Designing a minibinder against a Sphingomonas serralysin C-terminal domain protein

A site that mixes strand backbone, oily side chains and charged groups poses a chemical problem: a binder must cover the nonpolar surface while finding partners for the polar groups it hides from water. Here the site belongs to the peptidase M10 serralysin C-terminal domain-containing protein of Sphingomonas sp. NBWT7, and the binder has 94 residues.

Target sequence, possibly a single domain of the protein: MNGGSGNDTLLSSSGGGITRGGDGNDTIRGYGLVLGDAGSDTFVYDATSSYSGATIGDFTRGEDKMDLSALDIDYNNLSFIRAENYLVVFVVDDAGNYTGQGFAAKDVPFLLESDFLF

Starting binder: QTIRERNLRRLAELYGEKRAREILAELPNAVVPKFAANASAEEVLRLAFELTRKSGGPLFIDLRGEPVTMKRVLEIMKKYKVDPRRVQISIPPQ

A model of the two together, with the target as the first chain:
Amino acid sequence: MNGGSGNDTLLSSSGGGITRGGDGNDTIRGYGLVLGDAGSDTFVYDATSSYSGATIGDFTRGEDKMDLSALDIDYNNLSFIRAENYLVVFVVDDAGNYTGQGFAAKDVPFLLESDFLF
Amino acid sequence: QTIRERNLRRLAELYGEKRAREILAELPNAVVPKFAANASAEEVLRLAFELTRKSGGPLFIDLRGEPVTMKRVLEIMKKYKVDPRRVQISIPPQ
């Protein structure tokens, strides 16, 4: 799936594959491998997509955002483990238990609260 | 040397100076422990958790030393009942 140019809103299927925002500032709700391409992109995760183990292939800190506002959590509900060239983000409930929600970002060394929308 | 200057140096060893300054601007109370090069991942994680509990700040750890898998790291955290919230662990490439 490819948004092309312009500021697009993209919804990929749950079946996997690759979703691309293309040029422009895109809002992408994707499963599987998701690429924002050029521009300041927003990657959206909700109750359904946050269990899919989606991977953002080209997240750029300071330019892109991860929108977790649908999950009703904050930065204190996140845990991060970097292995190989992926940063894996785990969601943790208020009791300190992993919820099973999460996603990954390729080639990202860390994420800070400013990288998210809550 | 102040605590902030020490943490800046330690984060700069992990991420470079620009990224280290960015981290400390958002997380001035970050816990950035330094362990001996030969310390095991289990010992590093156990001690780092104790430090984070006392300070309450976010934890940045680089697990240098013997190879360790993400699965093993998660097992160690479960073993010691580590609260994983706001923890950033780096496992070096194999």

All structures and binding outcomes here are computed predictions, with no experimental measurements behind them. Each variant adds one mutation to the current lead, the best design so far, and is carried forward only if it replaces that lead.

1. The mutation is F to M at position 60, in the binder's first strand, where phenylalanine grazes target F110 and L112. Does this variant bind more tightly than the starting design? Result: No, predicted binding is weaker. Methionine makes no lasting target contact, although binder E22 now meets target F110. The rigid ring may support this region better than a flexible chain.

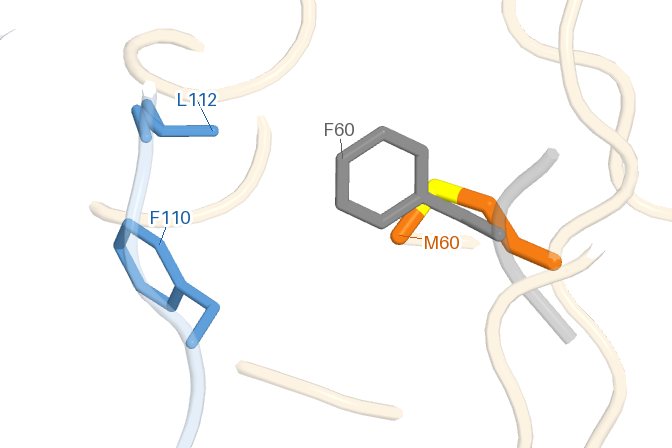
F to M at position 60, with the old side chain gray, the new one orange, and target F110 and L112 blue. In every panel, a dashed line is a polar contact in that particular model; only those that persist from model to model count as bonds in the text.

2. Binder S90, in the second strand, lightly brushes target R82. What is the likely effect of S to D at position 90? Result: Likely a gain in binding, and this variant becomes the current lead. Aspartate lies against target R82 and forms a salt bridge, which probably explains the gain. Elsewhere, binder P93 meets target E84, binder Y15 leaves target F110, and binder R64 comes near the like-charged target R82.

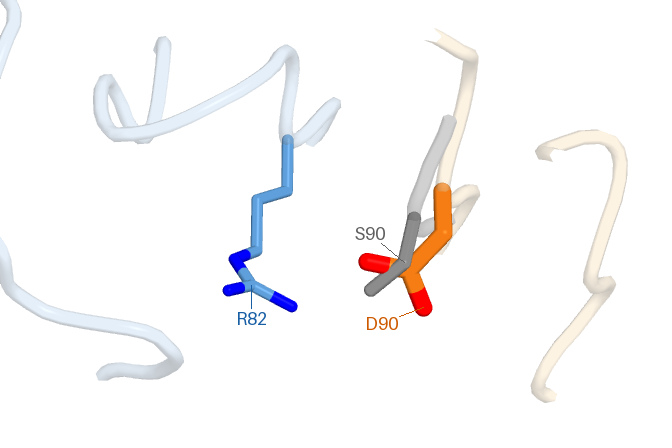
S to D at position 90, with target R82.

3. Binder P92, in a loop, makes only faint contact with target A83. With P to L at position 92, does the variant bind less or more avidly? Result: Far less avidly, by prediction. No reliable bound arrangement emerges. So faint a contact explains little, but proline may steady the backbone beyond the second strand.

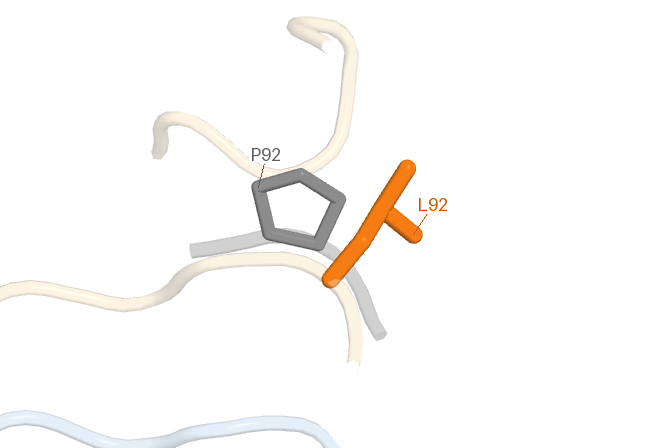
P to L at binder position 92.

4. Binder E26, in the second helix, rests on target L112 and S114, hydrogen bonding to the backbone of E113 and S114 and to the S114 side chain. Is E to Q at position 26 an improvement? Result: No, a large predicted regression. The binder's placement becomes uncertain. A neutral amide probably accepts these hydrogen bonds less strongly than a charged carboxylate.

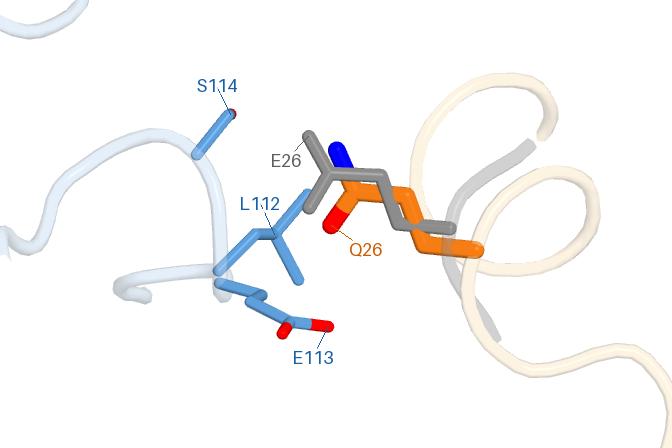
E to Q at position 26, overlaid on the earlier design's pose, with target L112, E113 and S114.

5. Binder P84, in a loop, sits against target V92 and Y98, and its backbone hydrogen bonds to target S79. Would you tell a colleague that P to Y at position 84 weakens or strengthens binding? Result: It greatly weakens predicted binding. Tyrosine keeps those contacts and adds target F90, but the binder shifts. Binder E26 takes over from E22 in the salt bridge to target R61, and binder E26 and L27 displace R19 and I23 on target F110. Proline's shape may help align the wider interface.

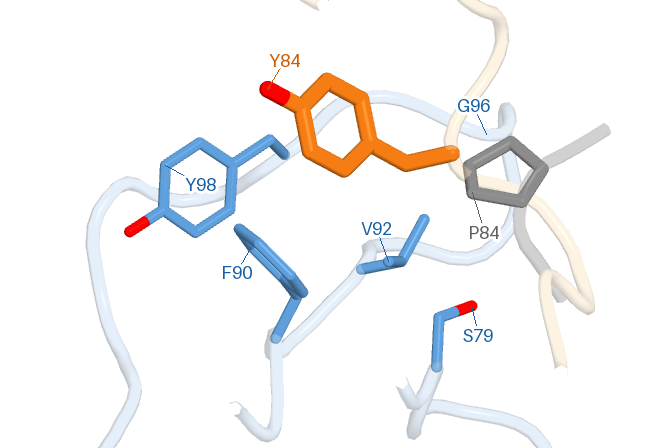
P to Y at position 84, with target S79, F90, V92, G96 and Y98.

6. In the same binder loop, R85 lies against target V92 and D94 and hydrogen bonds to the D94 backbone. Does R to F at position 85 give tighter binding? Result: No, computed binding is much weaker. The variant finds no convincing position on the target. Phenylalanine's side chain cannot donate a hydrogen bond, and it probably suits the acidic neighbor less well.

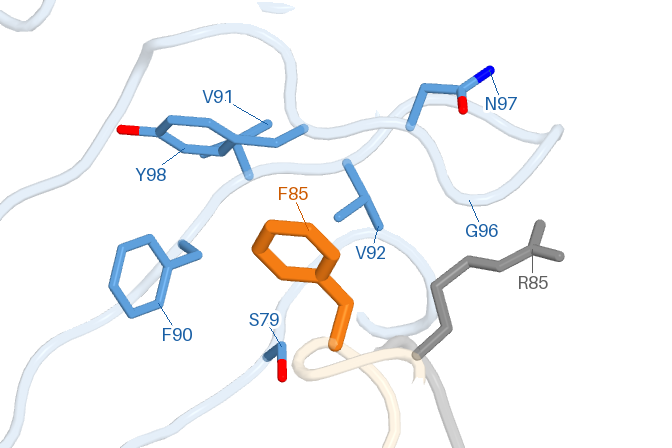
R to F at position 85, with target S79, F90, V91, V92, G96, N97 and Y98.

7. Binder P93, in the terminal loop, touches target E84. What is the likely effect of P to T at position 93? Result: Likely a large loss in binding. The modelled complex is too uncertain to read contacts from. Removing proline's ring may loosen the end of the chain.

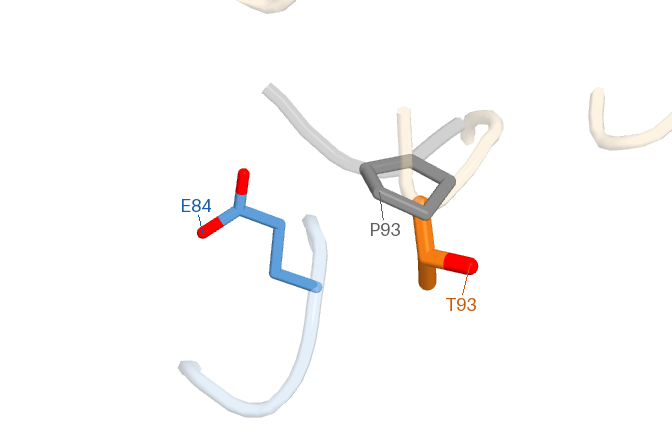
P to T at position 93, with target E84.

8. Binder V87, in the second strand, just reaches target S79 and F80. After V to F at position 87, does the binder hold on less or more avidly? Result: Much less avidly, according to the prediction. No dependable docking emerges. The bulky ring may not fit where valine does, disturbing the strand.

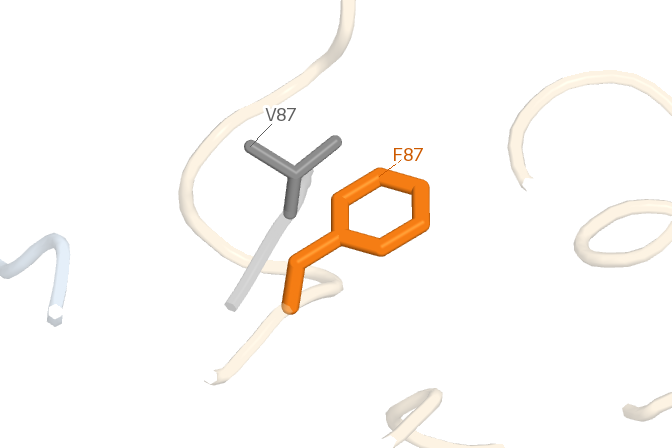
V to F at binder position 87.

9. Binder P84 contacts target S79, V92 and Y98 from its loop. Does P to V at position 84 improve binding? Result: No, the prediction is a severe regression. The bound position is unresolved. Since both compact valine and large tyrosine lose, proline's restraint on the backbone probably matters more than size alone.

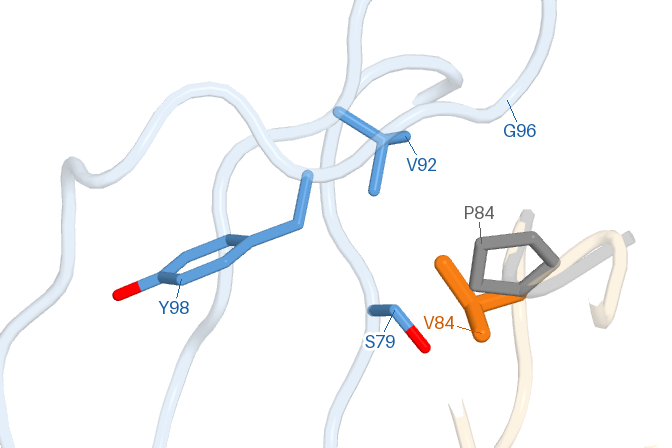
P to V at position 84, with target S79, V92, G96 and Y98.

10. Binder P58 sits in a loop with no persistent target contact. Should a colleague expect poorer or stronger binding from P to A at position 58? Result: Far poorer binding is expected. The variant cannot be placed with confidence. Interface contacts do not explain this, though proline may help maintain the binder's fold.

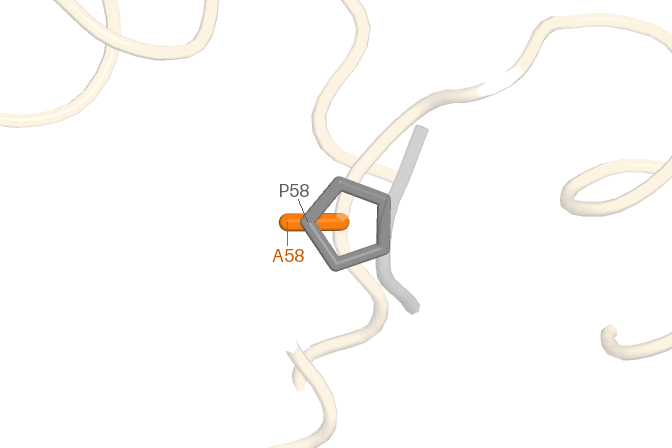
P to A at binder position 58.

11. From the second helix, binder E26 touches target L112 and hydrogen bonds with target E113 and S114. Does E to A at position 26 tighten binding? Result: No, predicted binding is far weaker. No trustworthy complex forms in the model. Alanine removes the carboxylate, as glutamine does, which supports the idea that this group anchors the helix.

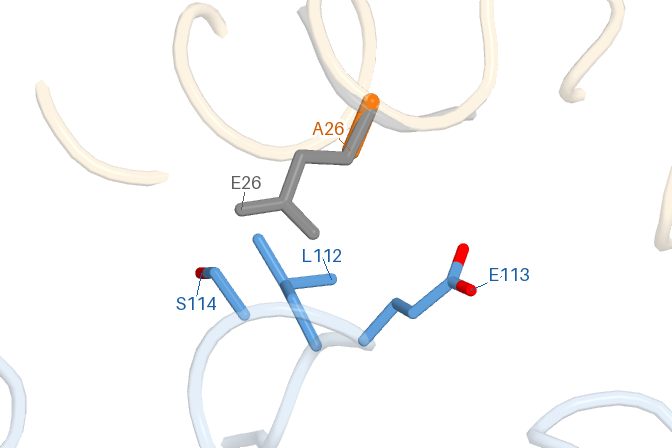
E to A at position 26, overlaid on the earlier design's pose, with target L112, E113 and S114.

12. Binder M77, in the fourth helix, skims target Y98. What is the likely effect of M to L at position 77? Result: Likely a gain, making this variant the current lead. Leucine also only skims Y98, but binder R86 gains contact with target N76 and a backbone hydrogen bond with target L78, and binder Y15 regains target F110. Binder Q88 loses its hydrogen bond to target Y75, and binder P93 leaves target E84. The benefit may be indirect, with leucine settling the helix and the following loop.

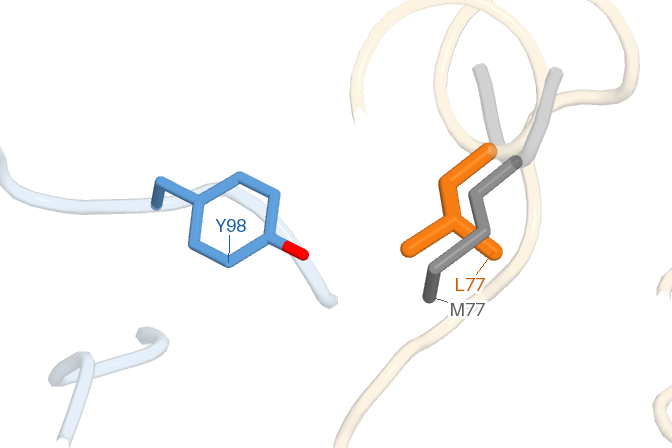
M to L at position 77, with target Y98.

13. Binder L27, in the loop after the second helix, nestles against target Y75 and L112. With L to N at position 27, does the variant bind less or more avidly? Result: Far less avidly, as computed. Its position on the target is unclear. A polar amide is probably a poor substitute for leucine against these largely nonpolar side chains.

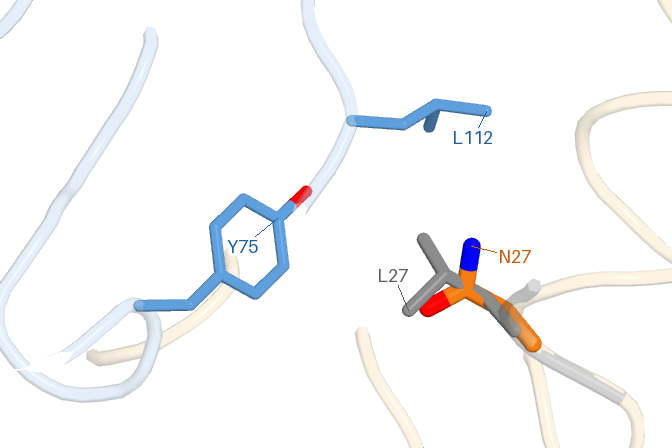
L to N at position 27, with target Y75 and L112.

14. Binder loop residue R86 leans on target N76 and shares a backbone hydrogen bond with target L78. Is R to H at position 86 an improvement? Result: No, a large computed regression. Histidine holds no steady contact. Binder R85 loses its packing against target D94, binder Q88 moves its hydrogen bond from the backbone of target P109 to that of L111, and binder M70 gains target F90. Changing the side chain seems to unsettle the loop's backbone pairing.

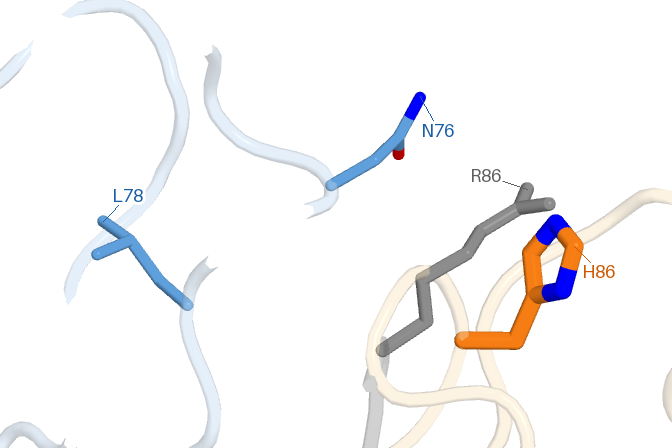
R to H at position 86, with target N76 and L78.

15. Binder Q88, in the second strand, rests against target F80 and F110 and hydrogen bonds to the backbone of target P109. If a colleague asks whether Q to E at position 88 binds more poorly or more strongly, what is your opinion? Result: Much more poorly, by prediction. No clear binding mode remains. Glutamate cannot donate to a backbone carbonyl, and burying its charge beside aromatic rings is probably costly.

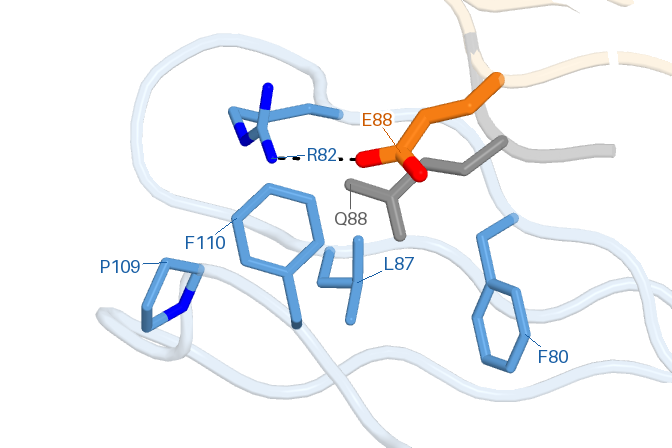
Q to E at position 88, with target F80, R82, L87, P109 and F110.

16. Binder D83, in a loop, scarcely meets target G96. Does D to M at position 83 give tighter binding than the current lead? Result: No, modelled binding is weaker. M83 contacts target F90, V92 and Y98 and forms a backbone hydrogen bond with G96, while binder R86, V87 and I89 also gain contacts. However, binder P84 loses target V92 and Y98, and binder L74 loses target I81. Methionine apparently displaces packing worth more than it adds.

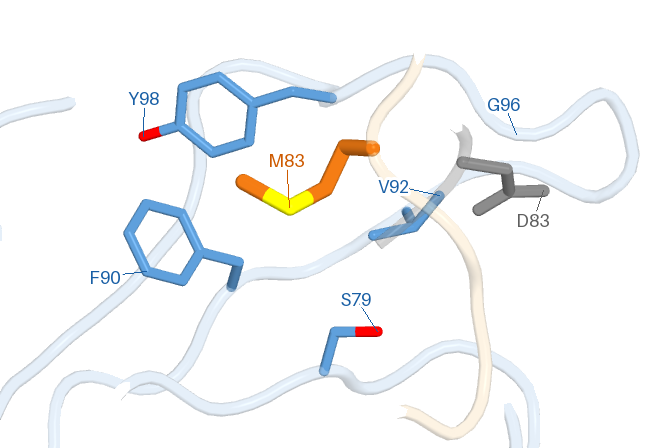
D to M at position 83, with the old binder overlaid on the new pose and target S79, F90, V92, G96 and Y98.

17. Binder N38 lies in a loop without lasting target contact. What is the likely effect of N to D at position 38? Result: Likely a gain in binding, so this variant becomes the current lead. Aspartate makes no lasting contact either, and the interface leaves the gain unexplained.

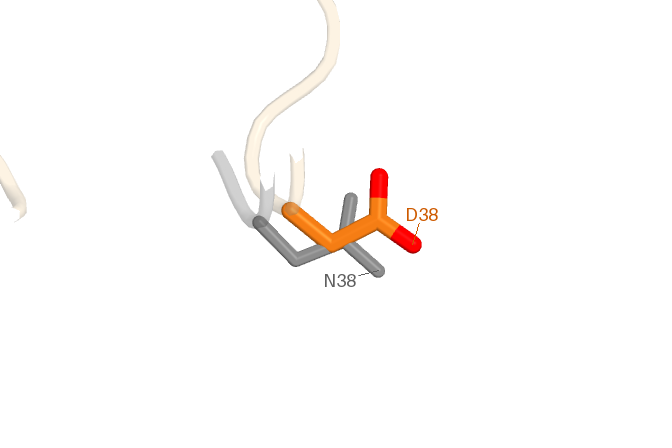
N to D at binder position 38.

The best design carries S to D at position 90, M to L at position 77 and N to D at position 38. It has a confidently modelled interface and is predicted to bind far better than the start.

Final binder: QTIRERNLRRLAELYGEKRAREILAELPNAVVPKFAADASAEEVLRLAFELTRKSGGPLFIDLRGEPVTMKRVLEILKKYKVDPRRVQIDIPPQ

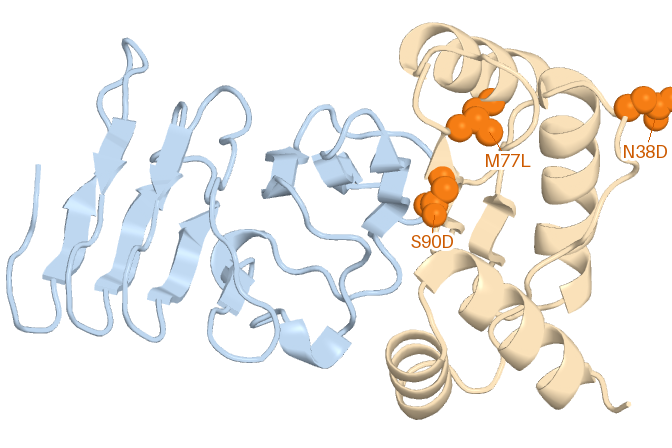
The final complex, with the target pale blue, the binder pale orange, and side chains that differ from the start as orange spheres.

The predictions favor a binder that pairs backbone to backbone with target L78, F80 and R82, here through binder positions 86, 87, 89 and 91. Along this stretch they favor proline at 84, arginine at 85 and 86, a neutral hydrogen bond donor at 88, and aspartate at 90 facing target R82.

Nonpolar packing surrounds this pairing. Binder M70 and L74 together cover target I81, V88, F90 and Y98, while binder Y15, R19 and I23 cover target F110, although no variant tests these positions. Near target L112, the predictions favor a carboxylate at binder position 26 and a hydrophobic side chain at 27. They also prefer leucine at 77 and aspartate at 38, despite little or no direct contact.

They disfavor replacing the binder's prolines at 58, 84, 92 and 93, removing the aromatic ring at 60, adding bulk at 87, placing a negative charge at 88, and adding hydrophobic contacts at 83 or 84 at the expense of existing packing.